Side-chain requirements of a minibinder against VanB

A phenylalanine on a helix, lying beside a strand open to backbone pairing, was the most distinctive residue of the site on the target, the vanillate O-demethylase oxidoreductase VanB of Lysobacter lacus. All structures were computer models, and effects on binding were predicted from them rather than measured.

Target sequence: MQATTDAIERSIVINAPRERVWRALTDTTEFGTWFGAKLQGQSFTAGQRVRGPITSCGHEHIDFDVVVERIEPQTVLAYRWHPYPVDPSVDYSAETPTLVTFTLSEAPDGATRVTVVESGFEQVPPARRLEAFRMNDRGWAAQLDCLARHVEHA

Starting 87-residue minibinder: GPTNSLRLVDGVLVLTVRDDEGRELSVFIREVNGELRFALRLDDEEERPITREEAEAALREIDPEFAEFVFDELEEFIRRFIRAGRQ

Computed backbone of the complex, before any changes:
């Protein structure tokens, strides 16, 4: 049996078809709109780095900065990043990144369940692990709400 | 040897330990009306409510170092995180 890792998991049901939700996750202009990052002109493609400034209020000096690990059409988007990278004096690239995995599954009446799992927190340095864990859990709860509003409002 | 994980699943703290025989015990910690509530699940059996003391004892039986980490070092995080997430 695979060992489990320390993780955050959040889910939401979005009243839209899987195809529409998938576009919101994987078109970098759309992703940047609901997530709050300037990512236009880039592509979520396995192995590619995608980065841009965070645009949400109160998060200046933080970049969205990921390496795409896996993309399976209409099913999985996974990327690696460093959670809560707020201290400019720290070289976060020396840490083991966590893995963020979005998974789409069916929900009743043609809706789509989106589950985000961020895993690998046991490899974040102990001194910052719990704060990163807490802040990113709050972040994912809020971001899934933003995704749902983006998809359902458009 | 035994393995363990700490997960936050839709605002619920889930503490899982596995023994050398592959049996899995999960403790769930939720905030309900400003108070922490604990529940236990063995393998795929039904989740049942337990006390904090029962939760700590159950984890200590399988993975005492993990139980100590959770109940001695993470307790303030659990209280702040769960309470703040409601607001």

The binder's first strand paired with target Ala7 and Glu9, while its second helix lay against target Leu130, Phe133 and Arg134. Each mutant was compared with the parent, the best design at that point.

The first mutant, F77I, replaced a helix phenylalanine resting on target Leu130, Phe133 and Arg134. So altered, the binder was predicted to bind less strongly. No reliable complex emerged, perhaps because isoleucine covered too little of the target helix in this background.

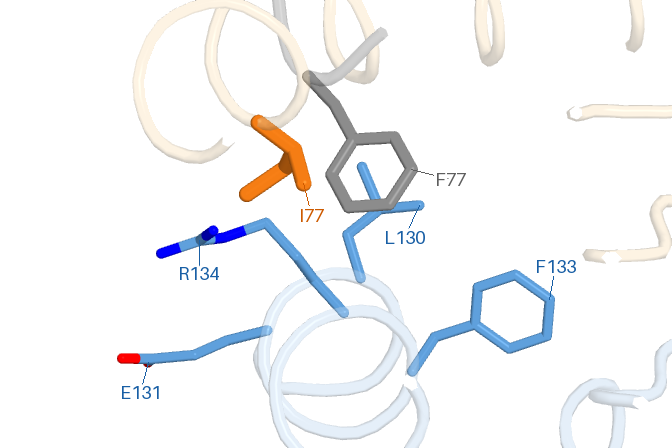
F77I beside target Leu130, Phe133 and Arg134, with the old side chain gray, the new one orange and target residues blue. Each close-up shows one of several predicted models, with close polar atoms joined by dashes; the text goes by what most predictions agree on, which may be fewer bonds.

In N4S+L6R+V9N, binder Asn4 had grazed target Thr4, Leu6 had made backbone bonds to target Asp6 and Ala7 while touching Phe133, and Val9 had met target Glu9. According to the model, the combination probably impaired recognition. Its placement was uncertain; a charge beside the aromatic ring may have contributed.

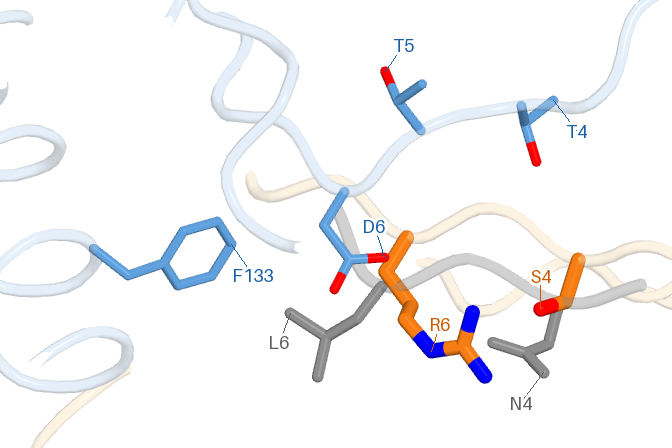
L6R and N4S on the parent's pose, near target Thr4, Asp6 and Phe133.

D10Y changed a loop aspartate hydrogen-bonded to the backbone of target Glu9 and Ser11. It seemed to hurt predicted binding. No dependable pose remained, suggesting that a bulky ring suited the end of the strand pairing poorly.

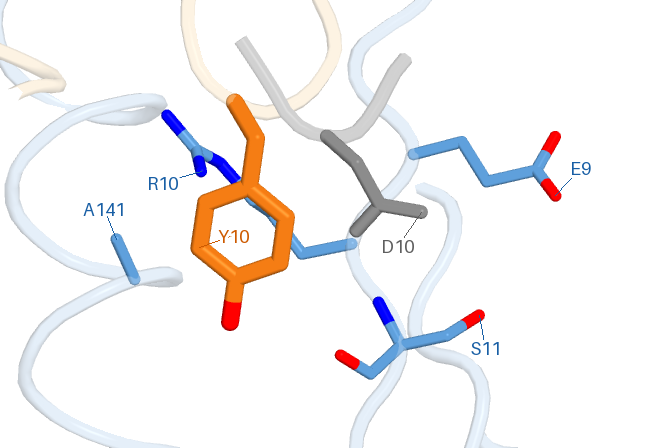
D10Y on the parent's pose, near target Glu9 and Ser11.

L6H+R7I+V9N altered the leucine on target Phe133, the valine on target Glu9, and an arginine that touched target Ala7 and formed a salt bridge with Glu9. This mutant probably bound worse, as modelled. It could not be placed confidently, and lost hydrophobic contact or lost charge pairing could each have been responsible.

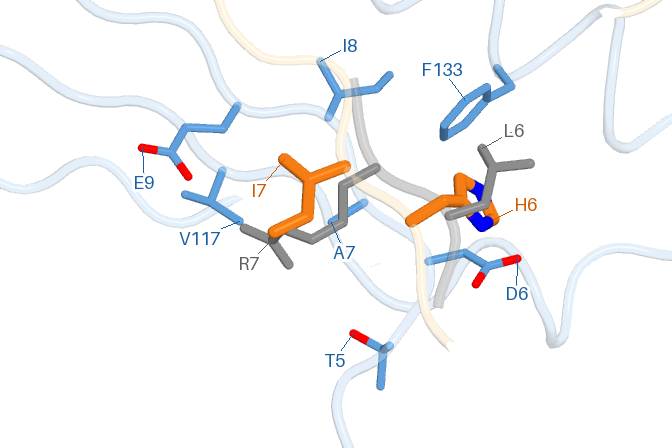
R7I and L6H on the parent's pose, near target Ala7, Glu9 and Phe133.

L6M changed only the strand leucine lying against target Phe133. Given methionine, the binder was expected to bind better, and it became the parent. Met6 kept the earlier contacts and also reached target Leu130, plausibly because its longer, flexible chain could span both nonpolar residues.

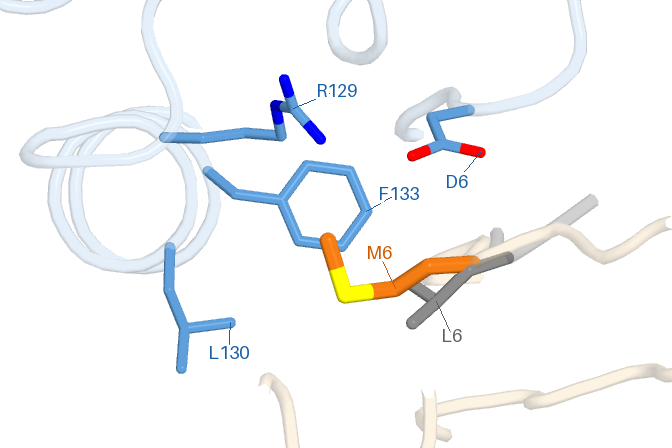
L6M with target Asp6, Leu130 and Phe133.

L8H replaced a leucine that paired with the backbone of target Ala7 and Glu9 and contacted target Ile8, Phe133 and Asp137. Computed binding was greatly weakened relative to the parent. No clear arrangement was found; the polar ring probably fitted this partly hydrophobic junction of strand and helix badly.

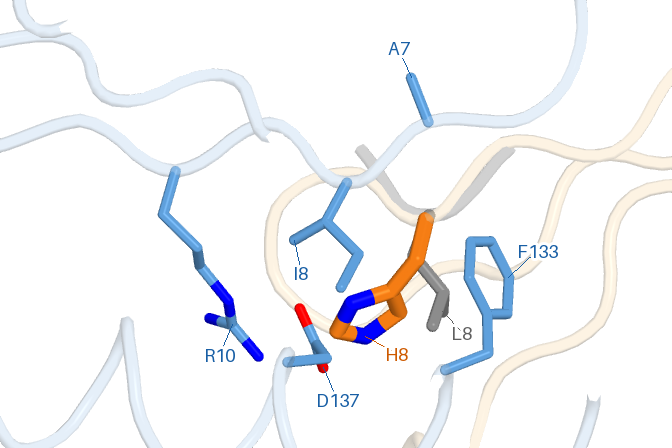
L8H on the parent's pose, near target Ile8, Phe133 and Asp137.

In G11H+V70W+R80Q, binder Gly11 had brushed target Arg10 and Asp137, Val70 had no steady partner, and Arg80 had formed a salt bridge with target Glu131 while lying against the like-charged Arg134. With these substitutions, the binder was predicted to bind less strongly. The pose was unresolved, and loss of the bridge could not be separated from added bulk elsewhere.

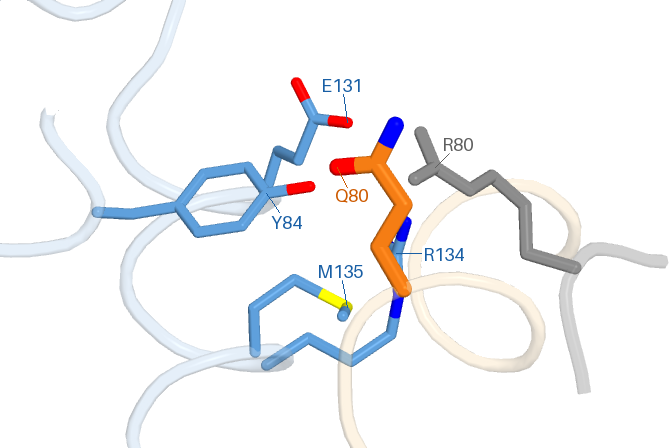
R80Q on the parent's pose, near target Glu131 and Arg134.

R7Q+L8E+F77M replaced side chains touching target Ala7, Phe133 and Arg134, respectively. By the model's account, recognition was probably severely impaired. No convincing complex formed. A glutamate between target Phe133 and the acidic Asp137 was one plausible cause.

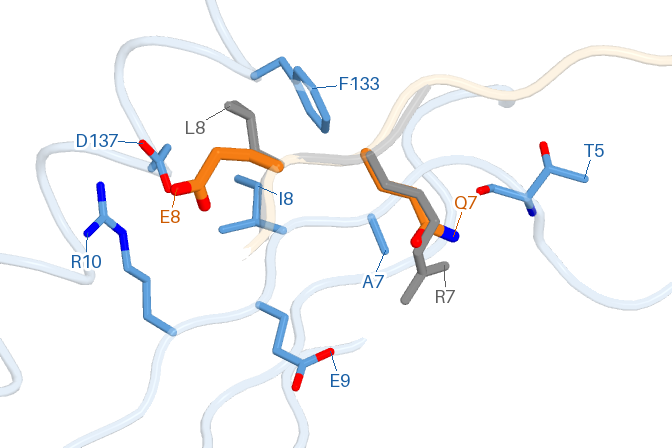
L8E and R7Q on the parent's pose, near target Ala7, Phe133 and Asp137.

R7E reversed the charge of the arginine that rested on target Ala7 and had initially paired with Glu9. It appeared to hurt predicted binding greatly. The binder had no settled position, consistent with repulsion from target Glu9.

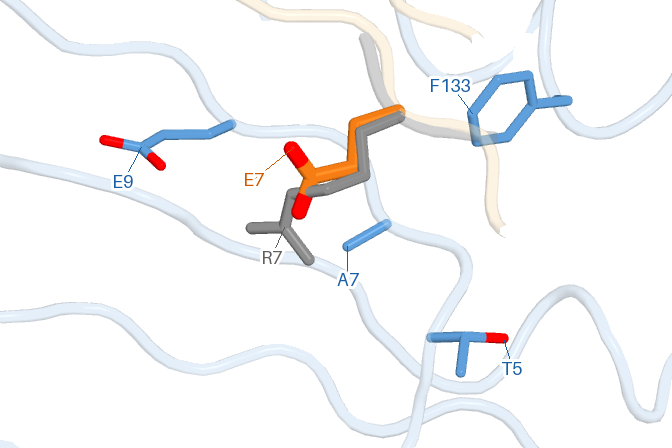
R7E on the parent's pose, near target Ala7 and Glu9.

R7V+F81R+A84T changed the same arginine, a phenylalanine against target Arg134 and Arg138, and an alanine just reaching Arg138. The modelled mutant probably bound far worse. Its contacts were indeterminate, but it had removed a positive charge near an acid and added one among arginines, both potentially costly.

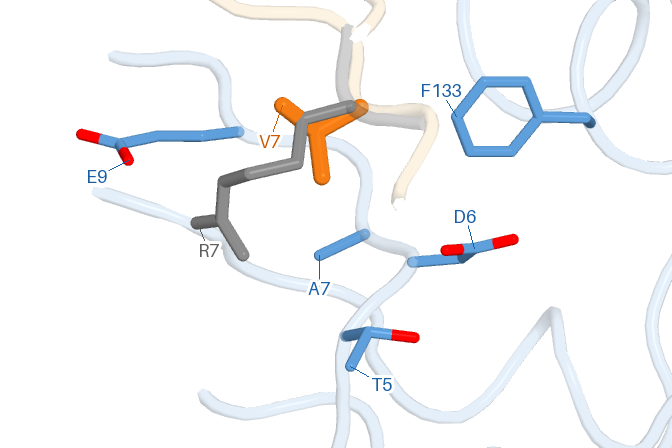
R7V on the parent's pose, near target Ala7 and Glu9.

R7G+L8Y+R80Y exchanged the binder residues contacting target Ala7, Phe133 and Glu131, respectively. Given all three, the binder was expected to bind much worse. No trustworthy pose resulted; a looser strand, crowding by binder Tyr8 and the missing salt bridge were all possible reasons.

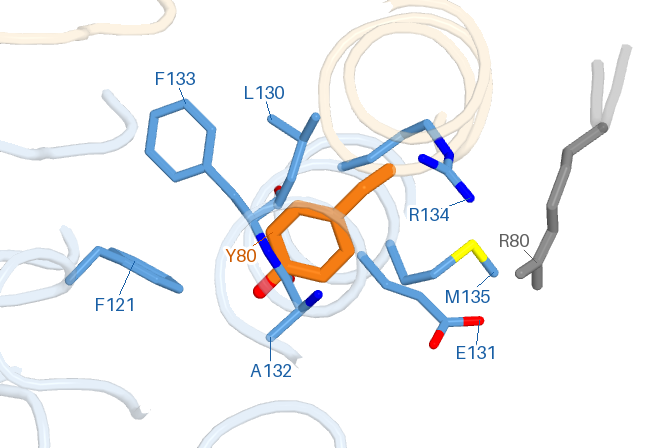
R80Y on the parent's pose, near target Glu131 and Arg134.

M6V shortened the methionine spanning target Leu130 and Phe133. Computed binding improved relative to the parent, and valine was carried forward. Val6 gave up target Leu130 but retained Phe133 and the backbone bonds, and now packed against target Asp6. Valine's preference for strands may have steadied the pairing.

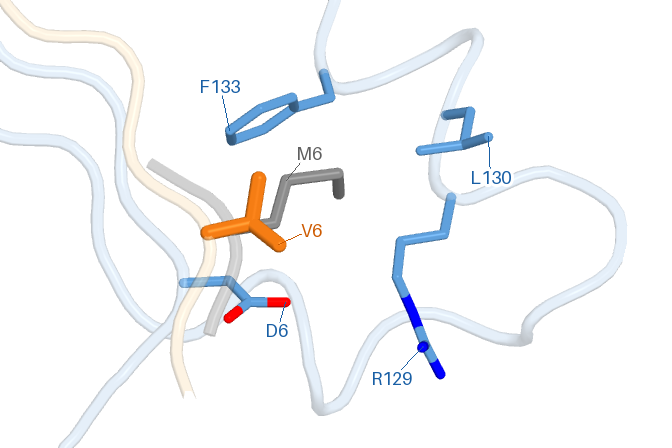
M6V with target Asp6, Leu130 and Phe133.

In L8A+F69Y+F81Q, the leucine had contacted target Phe133 and Asp137, and the two phenylalanines target Leu130 and Arg134, respectively. So changed, the binder was predicted to bind more strongly, and all three substitutions were kept. Binder Ala8 preserved the strand pairing and touched target Phe133, as binder Leu13 now did too. Binder Tyr69 only skimmed target Leu130, Gln81 added a hydrogen bond to target Arg134, and Ser5 reached target Thr5. A closer fit around the ring or a polar partner for the arginine could have explained the gain, but neither was tested alone.

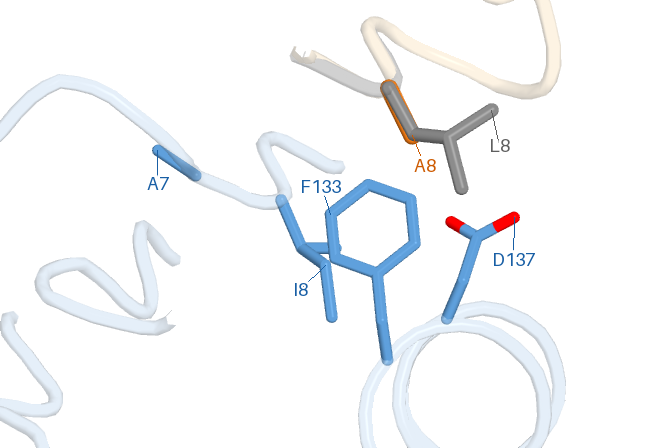
L8A with target Ala7, Phe133 and Asp137.

R7E+E68D+Y69F altered the arginine, once more bridged to target Glu9, a glutamate without steady target contact, and the tyrosine skimming target Leu130. The model indicated that recognition was probably greatly impaired. No stable placement emerged, and the earlier single substitution made charge reversal the likeliest cause.

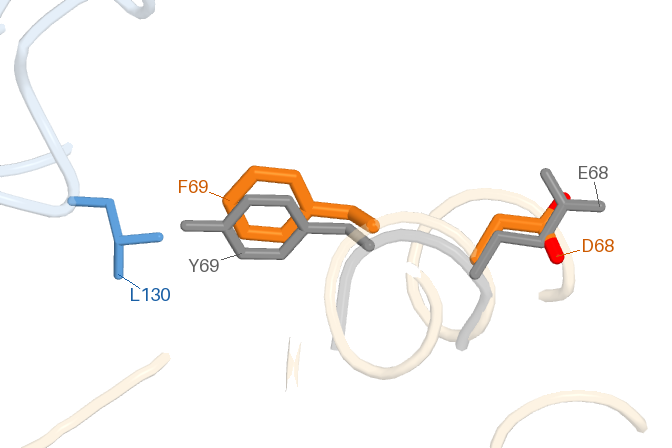
Y69F and E68D on the parent's pose, near target Leu130.

E73Q neutralized a helix glutamate that scarcely reached target Leu130. It seemed to harm modelled binding. Binder Gln73 settled against Leu130, and Tyr69 touched target Pro126 and bonded to its backbone. However, binder Phe77 lost target Leu130 and Glu131, and Gln81 lost its hydrogen bond to target Arg134. The helix may have traded useful contacts for poorer ones.

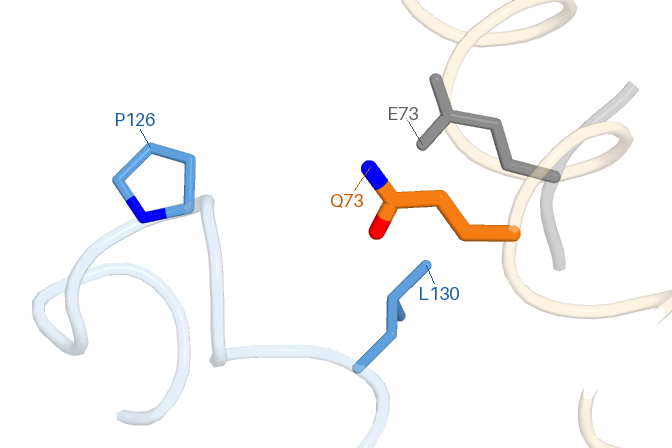
E73Q with target Pro126 and Leu130.

D10E lengthened the aspartate bonded to the backbone of target Glu9 and Ser11. In the prediction, this mutant probably bound far worse. It lacked a credible pose despite its unchanged charge, which suggested that the loop depended on aspartate's short reach.

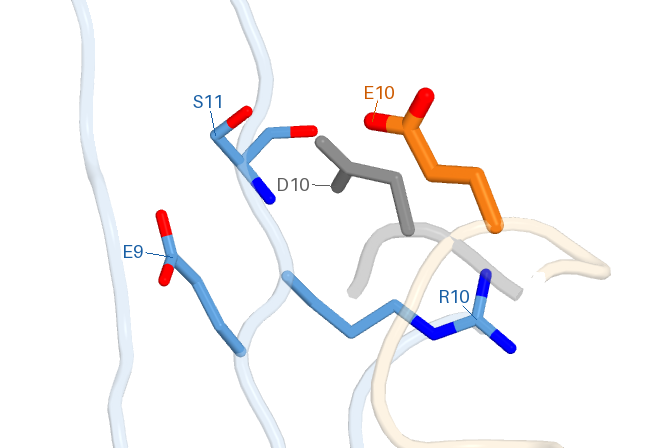
D10E on the parent's pose, near target Glu9 and Ser11.

T3D+F38Y+F77I changed two residues without steady target contacts and the phenylalanine on target Leu130, Glu131 and Arg134. Given these substitutions, the binder was expected to bind better, and they were retained. Binder Ile77 touched target Leu130 and Arg134, while Asp3 and Tyr38 found no lasting partner. The contacts did not explain the gain. Since F77I alone had fared worse in the starting design, its companions or the intervening substitutions presumably mattered.

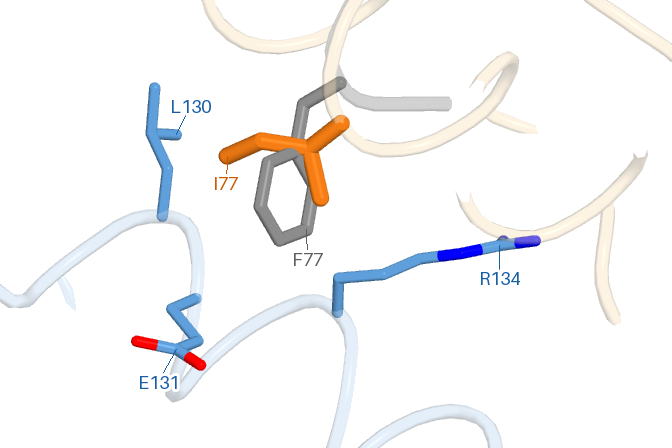
F77I with target Leu130, Glu131 and Arg134.

This last mutant was the best overall and was predicted to bind far better than the starting design, from which it differed by T3D+L6V+L8A+F38Y+F69Y+F77I+F81Q.

Final sequence: GPDNSVRAVDGVLVLTVRDDEGRELSVFIREVNGELRYALRLDDEEERPITREEAEAALREIDPEFAEYVFDELEEIIRRQIRAGRQ

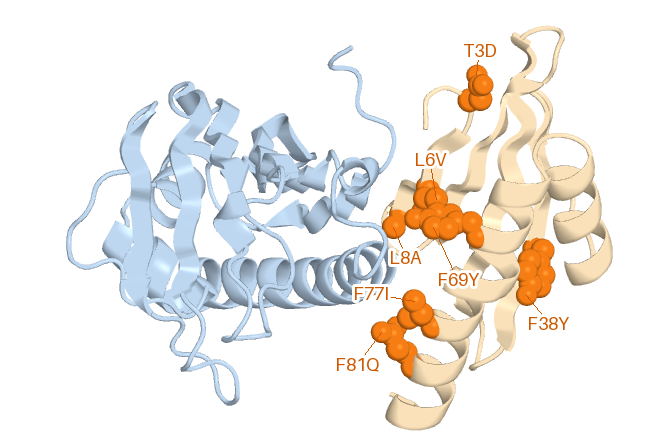
The final complex, with the target pale blue, the binder pale orange and side chains differing from the start as orange spheres.

The predictions favored a binder strand paired with target Ala7 and Glu9, with nonpolar side chains gathered around target Phe133. On the binder, position 6 did best with valine, ahead of methionine and leucine, while position 8 accepted leucine or, alongside other substitutions, alanine supported by Leu13. Binder Arg7 supplied a positive charge opposite target Glu9, and the short Asp10 met the backbone of target Ser11. In the favored helix, binder Tyr69, Leu74 and Ile77 covered target Leu130, while Ile77, Ile78 and the hydrogen-bonding Gln81 engaged target Arg134.

The clearest binder substitutions to avoid were glutamate at position 7, histidine at 8, longer side chains at 10 and glutamine at 73. The predictions also disfavored polar residues at 6, glutamate or tyrosine at 8, arginine at 81 and loss of Arg80, although that evidence came only from combined substitutions.